A phenylalanine juts from a helix of the target, a polymerase nucleotidyl transferase domain-containing protein from Pseudomonadota. Its ring belongs to a strip of hydrophobic side chains fringed with charged ones, and a 92-residue minibinder was modelled against this site.

Target sequence: MARHHATFSTRSAKRAAEIFVDRLRDRYDVERAILFGSRARGDHRPDSDVDLAIVLRGERQDFIGTKLDMAGIAFDVMLETGLLVQAFPIWGDDLAHPERFANPTLIRAIASEGIGVA

Starting binder: QRESRRERFAKMRRFKERFREFAREIEDSDDDDDPEFRRYKRQLIREVRDYINILEAAIRNGEDGDGAVEVTERYFERVRDHFDRFQRRRRR

This is the structural model for those sequences.
């Protein structure tokens, strides 16, 4: 019982992240995806959001348009999987410069607690 | 042909307000005896509010993005339509 529930929960979040990243790669050069937040810490509920930092290759592009586009893709994934992916685009060198973000604490949390998942 | 920066932000502010109204509509919808809709409703509200926060930050910081208005419009239409169809299916 417990083993199956943990496996299904982990498999469901992994599946949602994989579907989401696969769809992103049609439009973006994704270097890697980093799971963070409650699922990375292990204190999530079965229906907790899947928080993903999406590391993109290349120079920083329009953050707002990218974030909005990713939210649209996340809606489609939610319909398929029942899990909401909360995506956060990051261009490679941004992880070294948390001060560039409106929420530097978030960037530091991704760097410290994140788990690579794609 | 290109919209001015001022026009883009005016549209973004209008969509922000439309999303806020929609979020209130979702919150106010009757979910008695329907745990599937309650779960869907909860997730949809979180998604819509995240989108509002992105628009607010962009407006506050003076950040404009090419195509952001178009993406926002398509997203709003899809989400609104999906909610309306879900509501129609669950009524008896």
């Amino acid at each position: 019982m417990a083993r199956h529930h943990a496996t299904f929960s982990t498999r469901s979040a992994k599946r949602a992240a994989e579907i989401f990243v696969d769809r992103l790669r049609d439009r973006y050069d994704v270097e890697r995806a980093i799971l963070f937040g409650s699922r990375a810490r292990g204190d999530h509920r079965p229906d907790s959001d899947v928080d993903l930092a999406i590391v993109l290759r290349g120079e920083r592009q329009d953050f707002i348009g990218t974030k909005l586009d990713m939210a649209g893709i996340a809606f489609d994934v939610m319909l398929e999987t029942g899990l909401l992916v909360q995506a956060f685009p990051i261009w490679g060198d941004d992880l070294a410069h948390p001060e560039r973000f409106a929420n530097p604490t978030l960037i530091r949390a991704i760097a410290s607690e994140g788990i690579g998942v794609a | 042909q290109r919209e001015s920066r001022r026009e883009r932000f005016a549209k973004m502010r209008r969509f922000k307000e439309r999303f806020r109204e929609f979020a209130r509509e979702i919150e106010d919808s009757d979910d008695d005896d329907d745990p599937e809709f309650r779960r869907y409703k909860r997730q949809l509200i979180r998604e819509v509010r995240d989108y509002i926060n992105i628009l607010e930050a962009a407006i506050r910081n003076g950040e404009d993005g090419d195509g952001a208005v178009e993406v926002t419009e398509r997203y709003f239409e899809r989400v609104r339509d999906h909610f309306d169809r879900f509501q129609r299916r669950r009524r008896r």

The binder met the site mainly through its second and third helices. Each variant below was built on the baseline, meaning the best design up to that point, and compared with it. No affinity was measured: structures and outcomes alike are computed predictions.

## Variant 1: R78S

R78S replaced an arginine on the binder's third helix that formed a salt bridge with target Asp76 and a hydrogen bond to the backbone of target Gly72. Predicted affinity fell sharply. The binder could no longer be placed reliably, but serine is uncharged and probably too short to reach either partner.

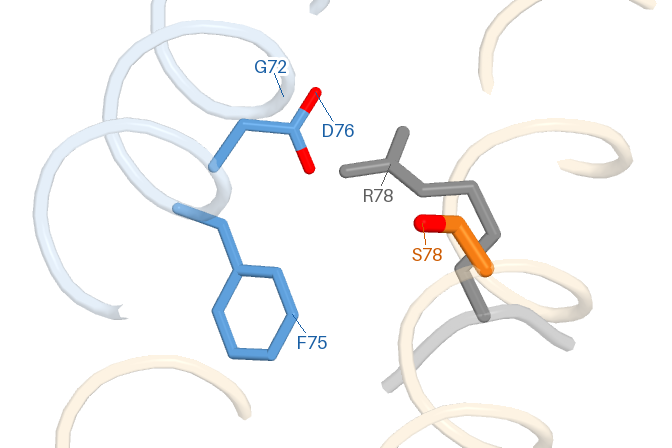
R78S, with the old side chain in gray, the new one in orange, and target Gly72, Phe75 and Asp76 in blue. These views use one predicted model apiece and draw its polar contacts as dashes; only those that persist from model to model count as bonds in the text.

## Variant 2: E63V

In the loop between the binder's second and third helices, E63V changed a glutamate that rested against target Ile64. The replacement was expected to hurt. Valine still touched Ile64, so the contacts don't explain the loss, though evidently a hydrophobic neighbour need not call for a hydrophobic partner.

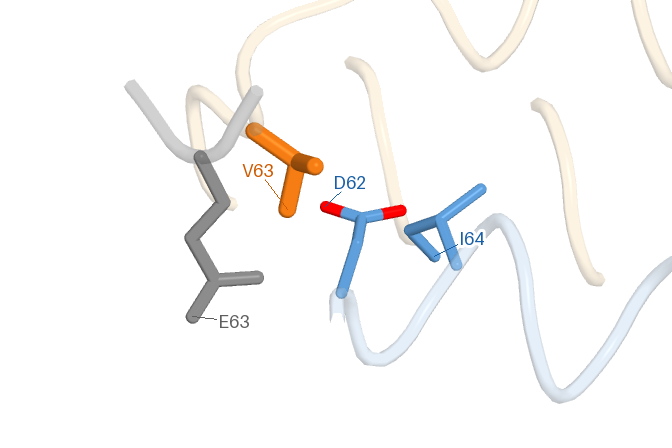
E63V beside target Asp62 and Ile64.

## Variant 3: Y51A

Y51A removed a ring on the binder's second helix that lay across target Leu68 and Ala71. Predicted affinity was lower. Alanine only grazed Leu68, which suggests that a methyl group covered too little of this hydrophobic patch.

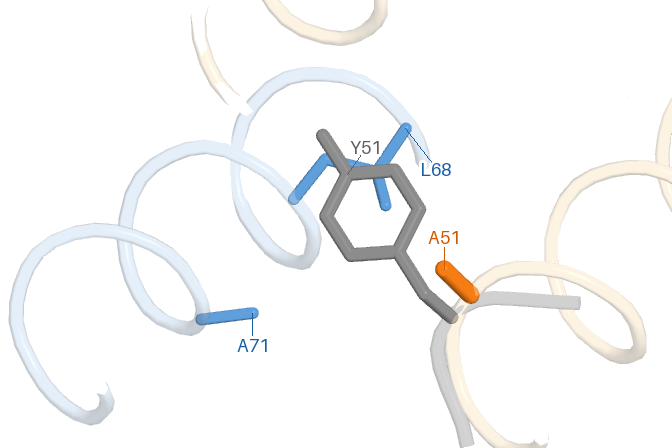
Y51A with target Leu68 and Ala71.

## Variant 4: R78Q

R78Q put glutamine in place of the binder arginine that held target Asp76 and the Gly72 backbone. Predicted affinity fell, and no trustworthy arrangement of the complex emerged. Glutamine can donate hydrogen bonds but, like serine, lacks arginine's charge and full reach, the likely requirements here.

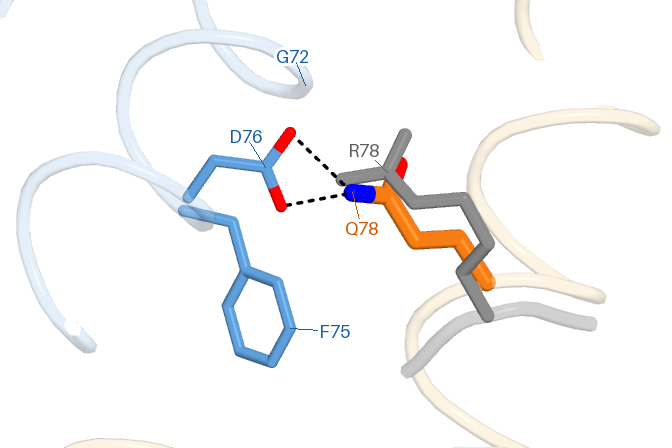
R78Q near target Gly72, Phe75 and Asp76.

## Variant 5: Y51I

With Y51I, the binder tyrosine over target Leu68 and Ala71 became a branched aliphatic residue. Predicted affinity was about the same, and the baseline kept tyrosine. Isoleucine stayed in contact with Leu68. Set beside the alanine result, this implies that hydrophobic bulk mattered more than the ring or its hydroxyl.

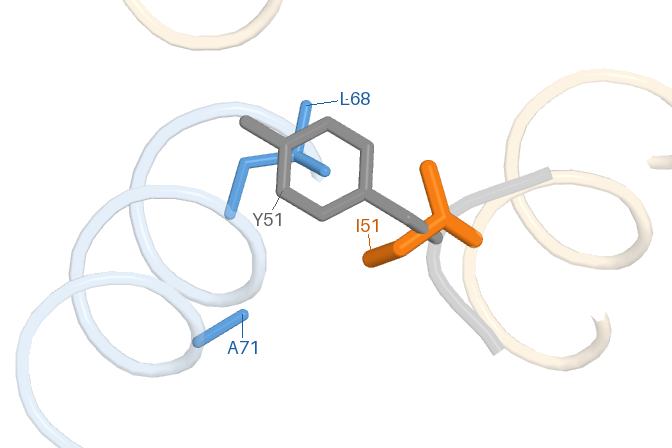
Y51I opposite target Leu68 and Ala71.

## Variant 6: L44Q

L44Q altered a leucine on the binder's second helix that leaned on Phe75, the target's projecting phenylalanine. This was expected to hurt. The modelled complex was too uncertain to read, but a polar amide is plausibly a poorer partner for that ring than leucine.

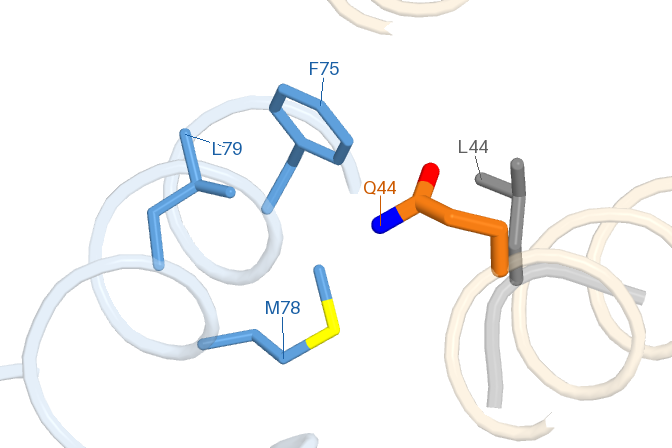
L44Q with target Phe75, Met78 and Leu79.

## Variant 7: A58M and E63I

A58M, on the binder's second helix, and E63I, in the following loop, changed two residues that both touched target Ile64. Predicted affinity was much lower, with no dependable placement of the binder. Methionine may have crowded a space suited to alanine, and isoleucine may have shared valine's drawback at position 63, but their effects cannot be separated.

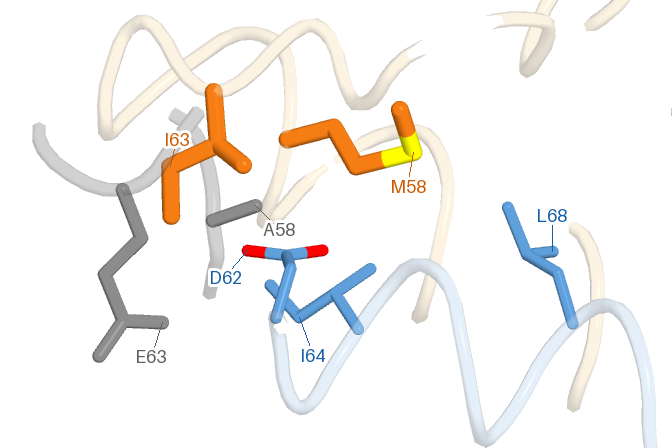
A58M and E63I around target Asp62, Ile64 and Leu68.

## Variant 8: D50H

D50H replaced an aspartate on the binder's second helix that made a salt bridge with target Lys67. Predicted affinity rose, and His50 entered the baseline. Histidine settled against Gln86, on a target strand, and hydrogen-bonded to it. A ring that offers both surface contact and a polar bond may be worth more here than an ion pair competing with water.

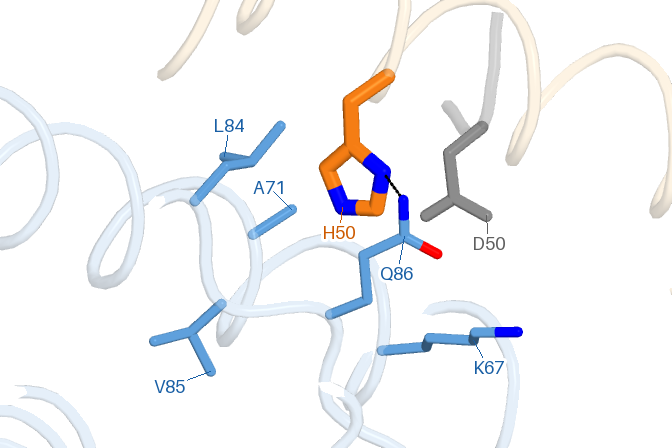
D50H among target Lys67, Ala71, Leu84, Val85 and Gln86.

## Variant 9: H82W

On the binder's third helix, H82W enlarged a histidine that sat against target Phe75 and Leu79. The variant had lower predicted affinity. Tryptophan touched the same residues, so the contacts offer no clear cause, although its larger ring may have fitted awkwardly.

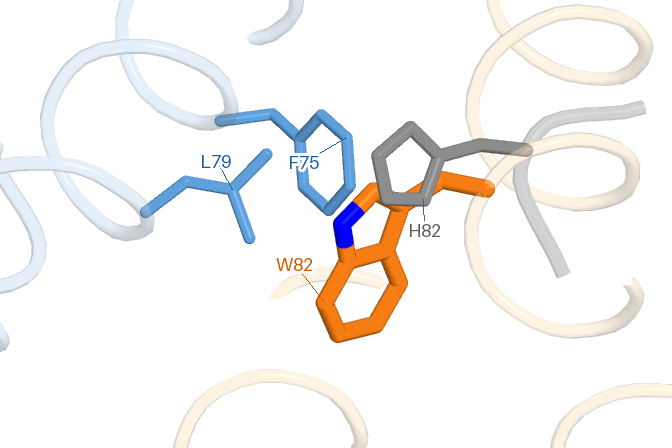
H82W next to target Phe75 and Leu79.

## Variant 10: Y51W and A68I

Y51W changed the binder tyrosine covering target Leu68 and Ala71, while A68I changed a third-helix alanine that brushed target Asp62, Ile64, Gly65 and Leu68. Together they were expected to hurt badly.

Tryptophan kept tyrosine's partners, and isoleucine pressed against target Ile64. Elsewhere, binder Arg42 gained a salt bridge with target Asp47, while binder Glu47 lost contact with target Phe75. The added bulk may have tilted the binder, though neither replacement can be blamed alone.

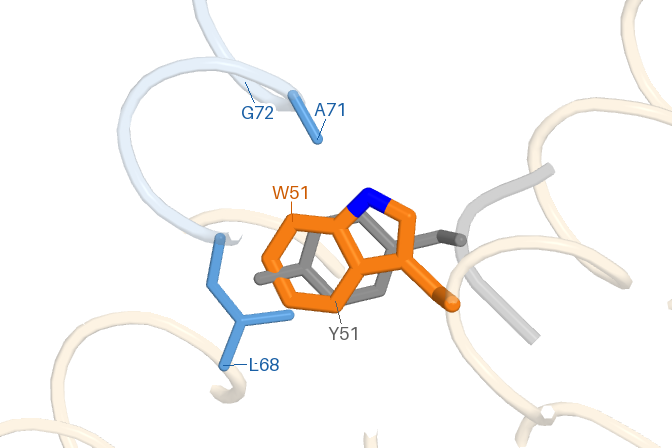
Y51W with target Leu68, Ala71 and Gly72.

## Variant 11: A57E and H82Q

A57E replaced an alanine on the binder's second helix that had no consistent target partner, and H82Q replaced the histidine against target Phe75 and Leu79. Predicted affinity rose sharply, and both were carried forward.

Glu57 formed a salt bridge with target Lys67, the former partner of binder Asp50, whereas Gln82 only skimmed Phe75 and Leu79. Binder Gln43 gained a hydrogen bond to the target's Met78 backbone and a contact with Leu79, and binder Arg46 came against Met78. Giving the lysine a negative partner again is an appealing explanation, but the gain belongs to the pair.

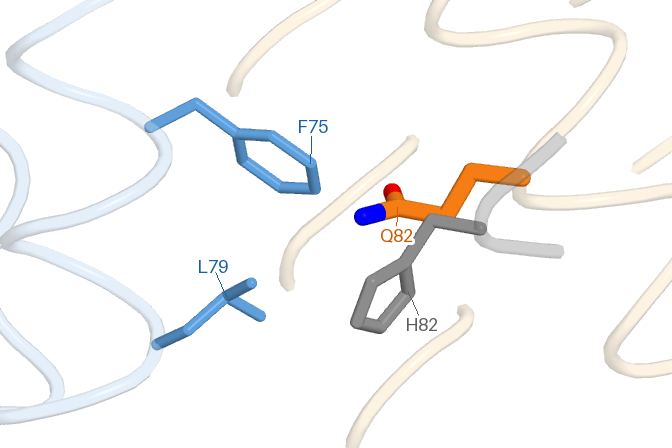
H82Q beside target Phe75 and Leu79.

## Variant 12: R46F

R46F changed an arginine on the binder's second helix with several target partners: a salt bridge to Asp49, a hydrogen bond to the Asp47 backbone, and contact with Met78 and Leu84. Predicted affinity fell steeply.

Phenylalanine kept the hydrophobic contacts but made neither polar one. Binder Gln43 also lost its bond to target Met78, and binder His50 and Ile54 parted from target Ala71 and Lys67, respectively. The arginine's charged tip probably helped seat the whole helix.

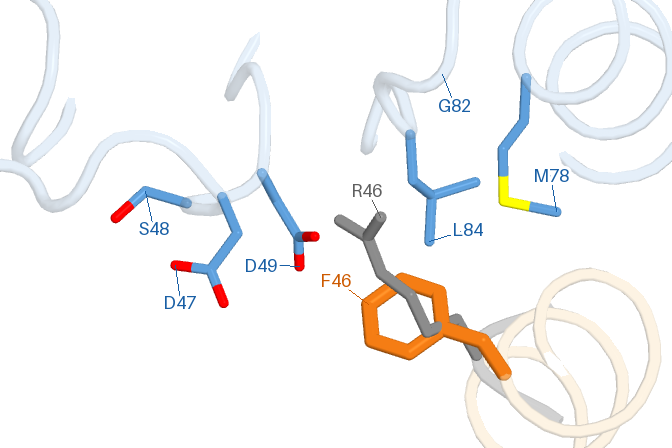
R46F among target Asp47, Ser48, Asp49, Met78, Gly82 and Leu84.

## Variant 13: D64A

D64A trimmed an aspartate in the binder's loop that made only glancing contact with target Asp62. It was expected to hurt considerably.

Alanine met target Ile64, and the backbone of binder Gly65 gained a hydrogen bond to Asp62. Farther away, however, binder Gln43, Arg46 and His50 lost their respective packing with target Leu79, Met78 and Ala71. The aspartate may have supported a loop shape that positioned the second helix.

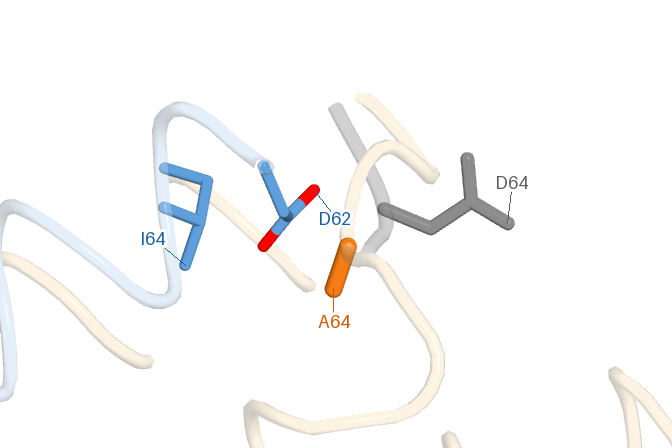
D64A near target Asp62 and Ile64.

## Variant 14: Y51W and G67E

Y51W, at the binder tyrosine facing target Leu68 and Ala71, was paired with G67E, at a third-helix glycine that lightly touched target Asp62. Predicted affinity was far lower, and the binder's position could not be trusted. Glutamate might repel Asp62, or tryptophan might be too large. Both variants containing Trp51 fared poorly, but it was never tried alone.

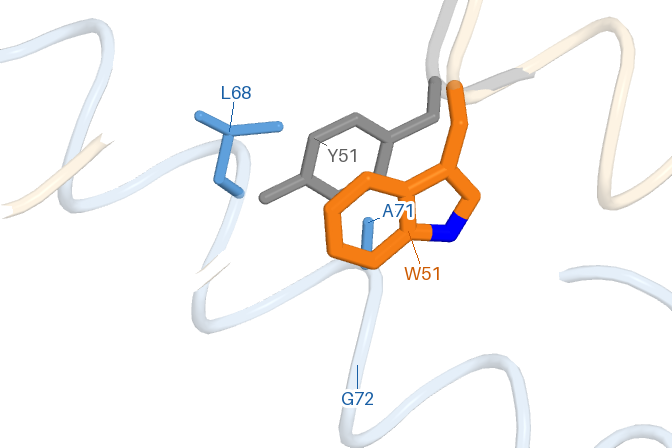
Y51W facing target Leu68, Ala71 and Gly72.

## Variant 15: Y75N

Y75N shortened a tyrosine on the binder's third helix that lay over target Gly72. The replacement was expected to help, and it joined the baseline.

Asparagine hydrogen-bonded to the backbone of target Leu68. The backbone of binder Gly67 gained a bond to target Asp62, and binder Gln82 closed on target Phe75, although binder Tyr51 and Leu55 lost contact with Leu68. Glycine leaves nearby backbone accessible, so a small amide may suit this stretch of the target better than a bulky ring.

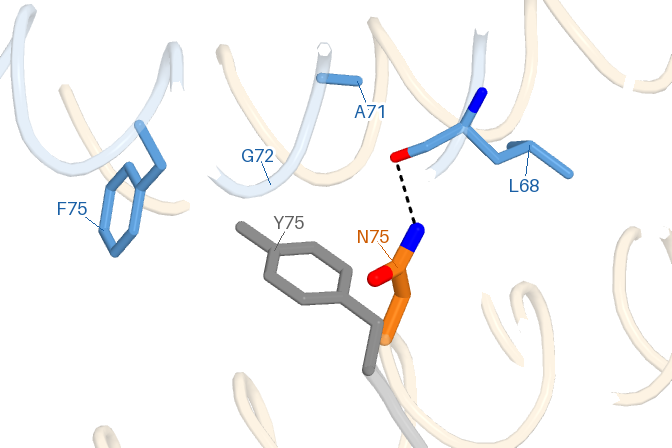
Y75N with target Leu68, Ala71, Gly72 and Phe75.

## Variant 16: R46M

R46M put methionine where the binder's arginine paired with target Asp49 and ran alongside target Met78 and Leu84. Predicted affinity fell a long way. Methionine retained only Leu84, and the hydrogen bonds from binder Gln43 to target Met78 and from binder Gly67 to target Asp62 disappeared. As with phenylalanine, hydrophobic contact apparently could not stand in for the salt bridge.

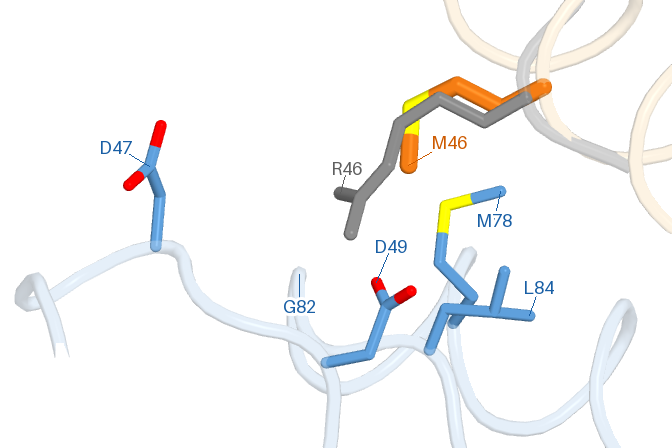
R46M among target Asp47, Asp49, Met78, Gly82 and Leu84.

## Variant 17: G65S

G65S added a small polar side chain at a binder loop glycine that just reached target Asp62. Predicted affinity was essentially unchanged, so glycine stayed. Serine hydrogen-bonded to Asp62 and touched target Ile64, but binder Ala68 lost its own contact with Ile64. The gains and the loss may have cancelled.

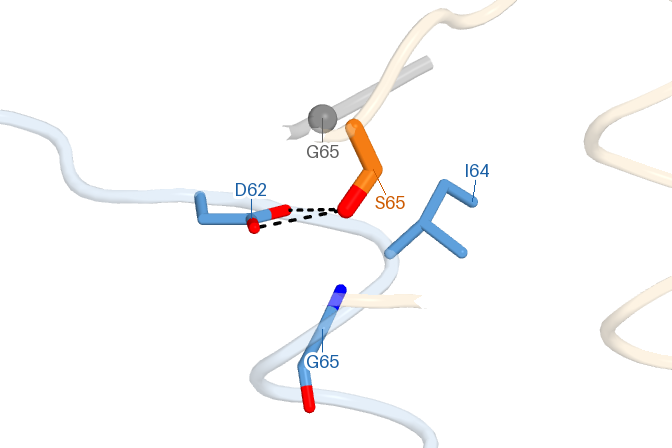
G65S beside target Asp62, Ile64 and Gly65.

## What this target wants

The best design carried D50H, A57E, Y75N and H82Q. Its predicted affinity was far higher than the starting binder's, and its interface was modelled with confidence.

Final binder: QRESRRERFAKMRRFKERFREFAREIEDSDDDDDPEFRRYKRQLIREVRHYINILEEAIRNGEDGDGAVEVTERNFERVRDQFDRFQRRRRR

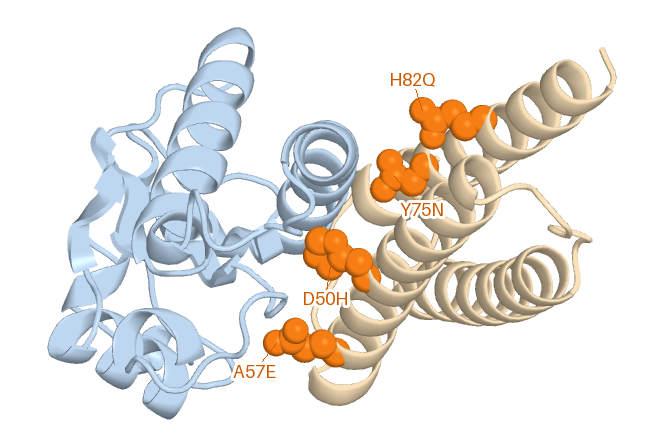
The final complex, with the target in pale blue, the binder in pale orange and the side chains that differ from the start as orange spheres.

The predictions favor arginines at binder positions 46 and 78, where they reach target Asp49 and Asp76. Every uncharged substitute tried at either position lowered predicted affinity. Along the target's hydrophobic strip, they favor leucine at binder position 44 against Phe75, and a substantial hydrophobic side chain at 51, where tyrosine and isoleucine performed alike.

Well-placed polar groups complete the modelled interface: histidine at binder position 50 beside target Gln86, and asparagine at 75 against the target's Leu68 backbone. Glutamate at 57, facing target Lys67, and glutamine at 82, facing target Phe75, are favored as a pair.

The predictions argue against alanine at binder position 51 and tryptophan at 82. They also disfavor added bulk at 51, 58, 67 and 68, though that evidence comes only from paired replacements. In the binder's loop, they favor keeping Glu63 and Asp64 over hydrophobic substitutes, even with the target's Ile64 close by.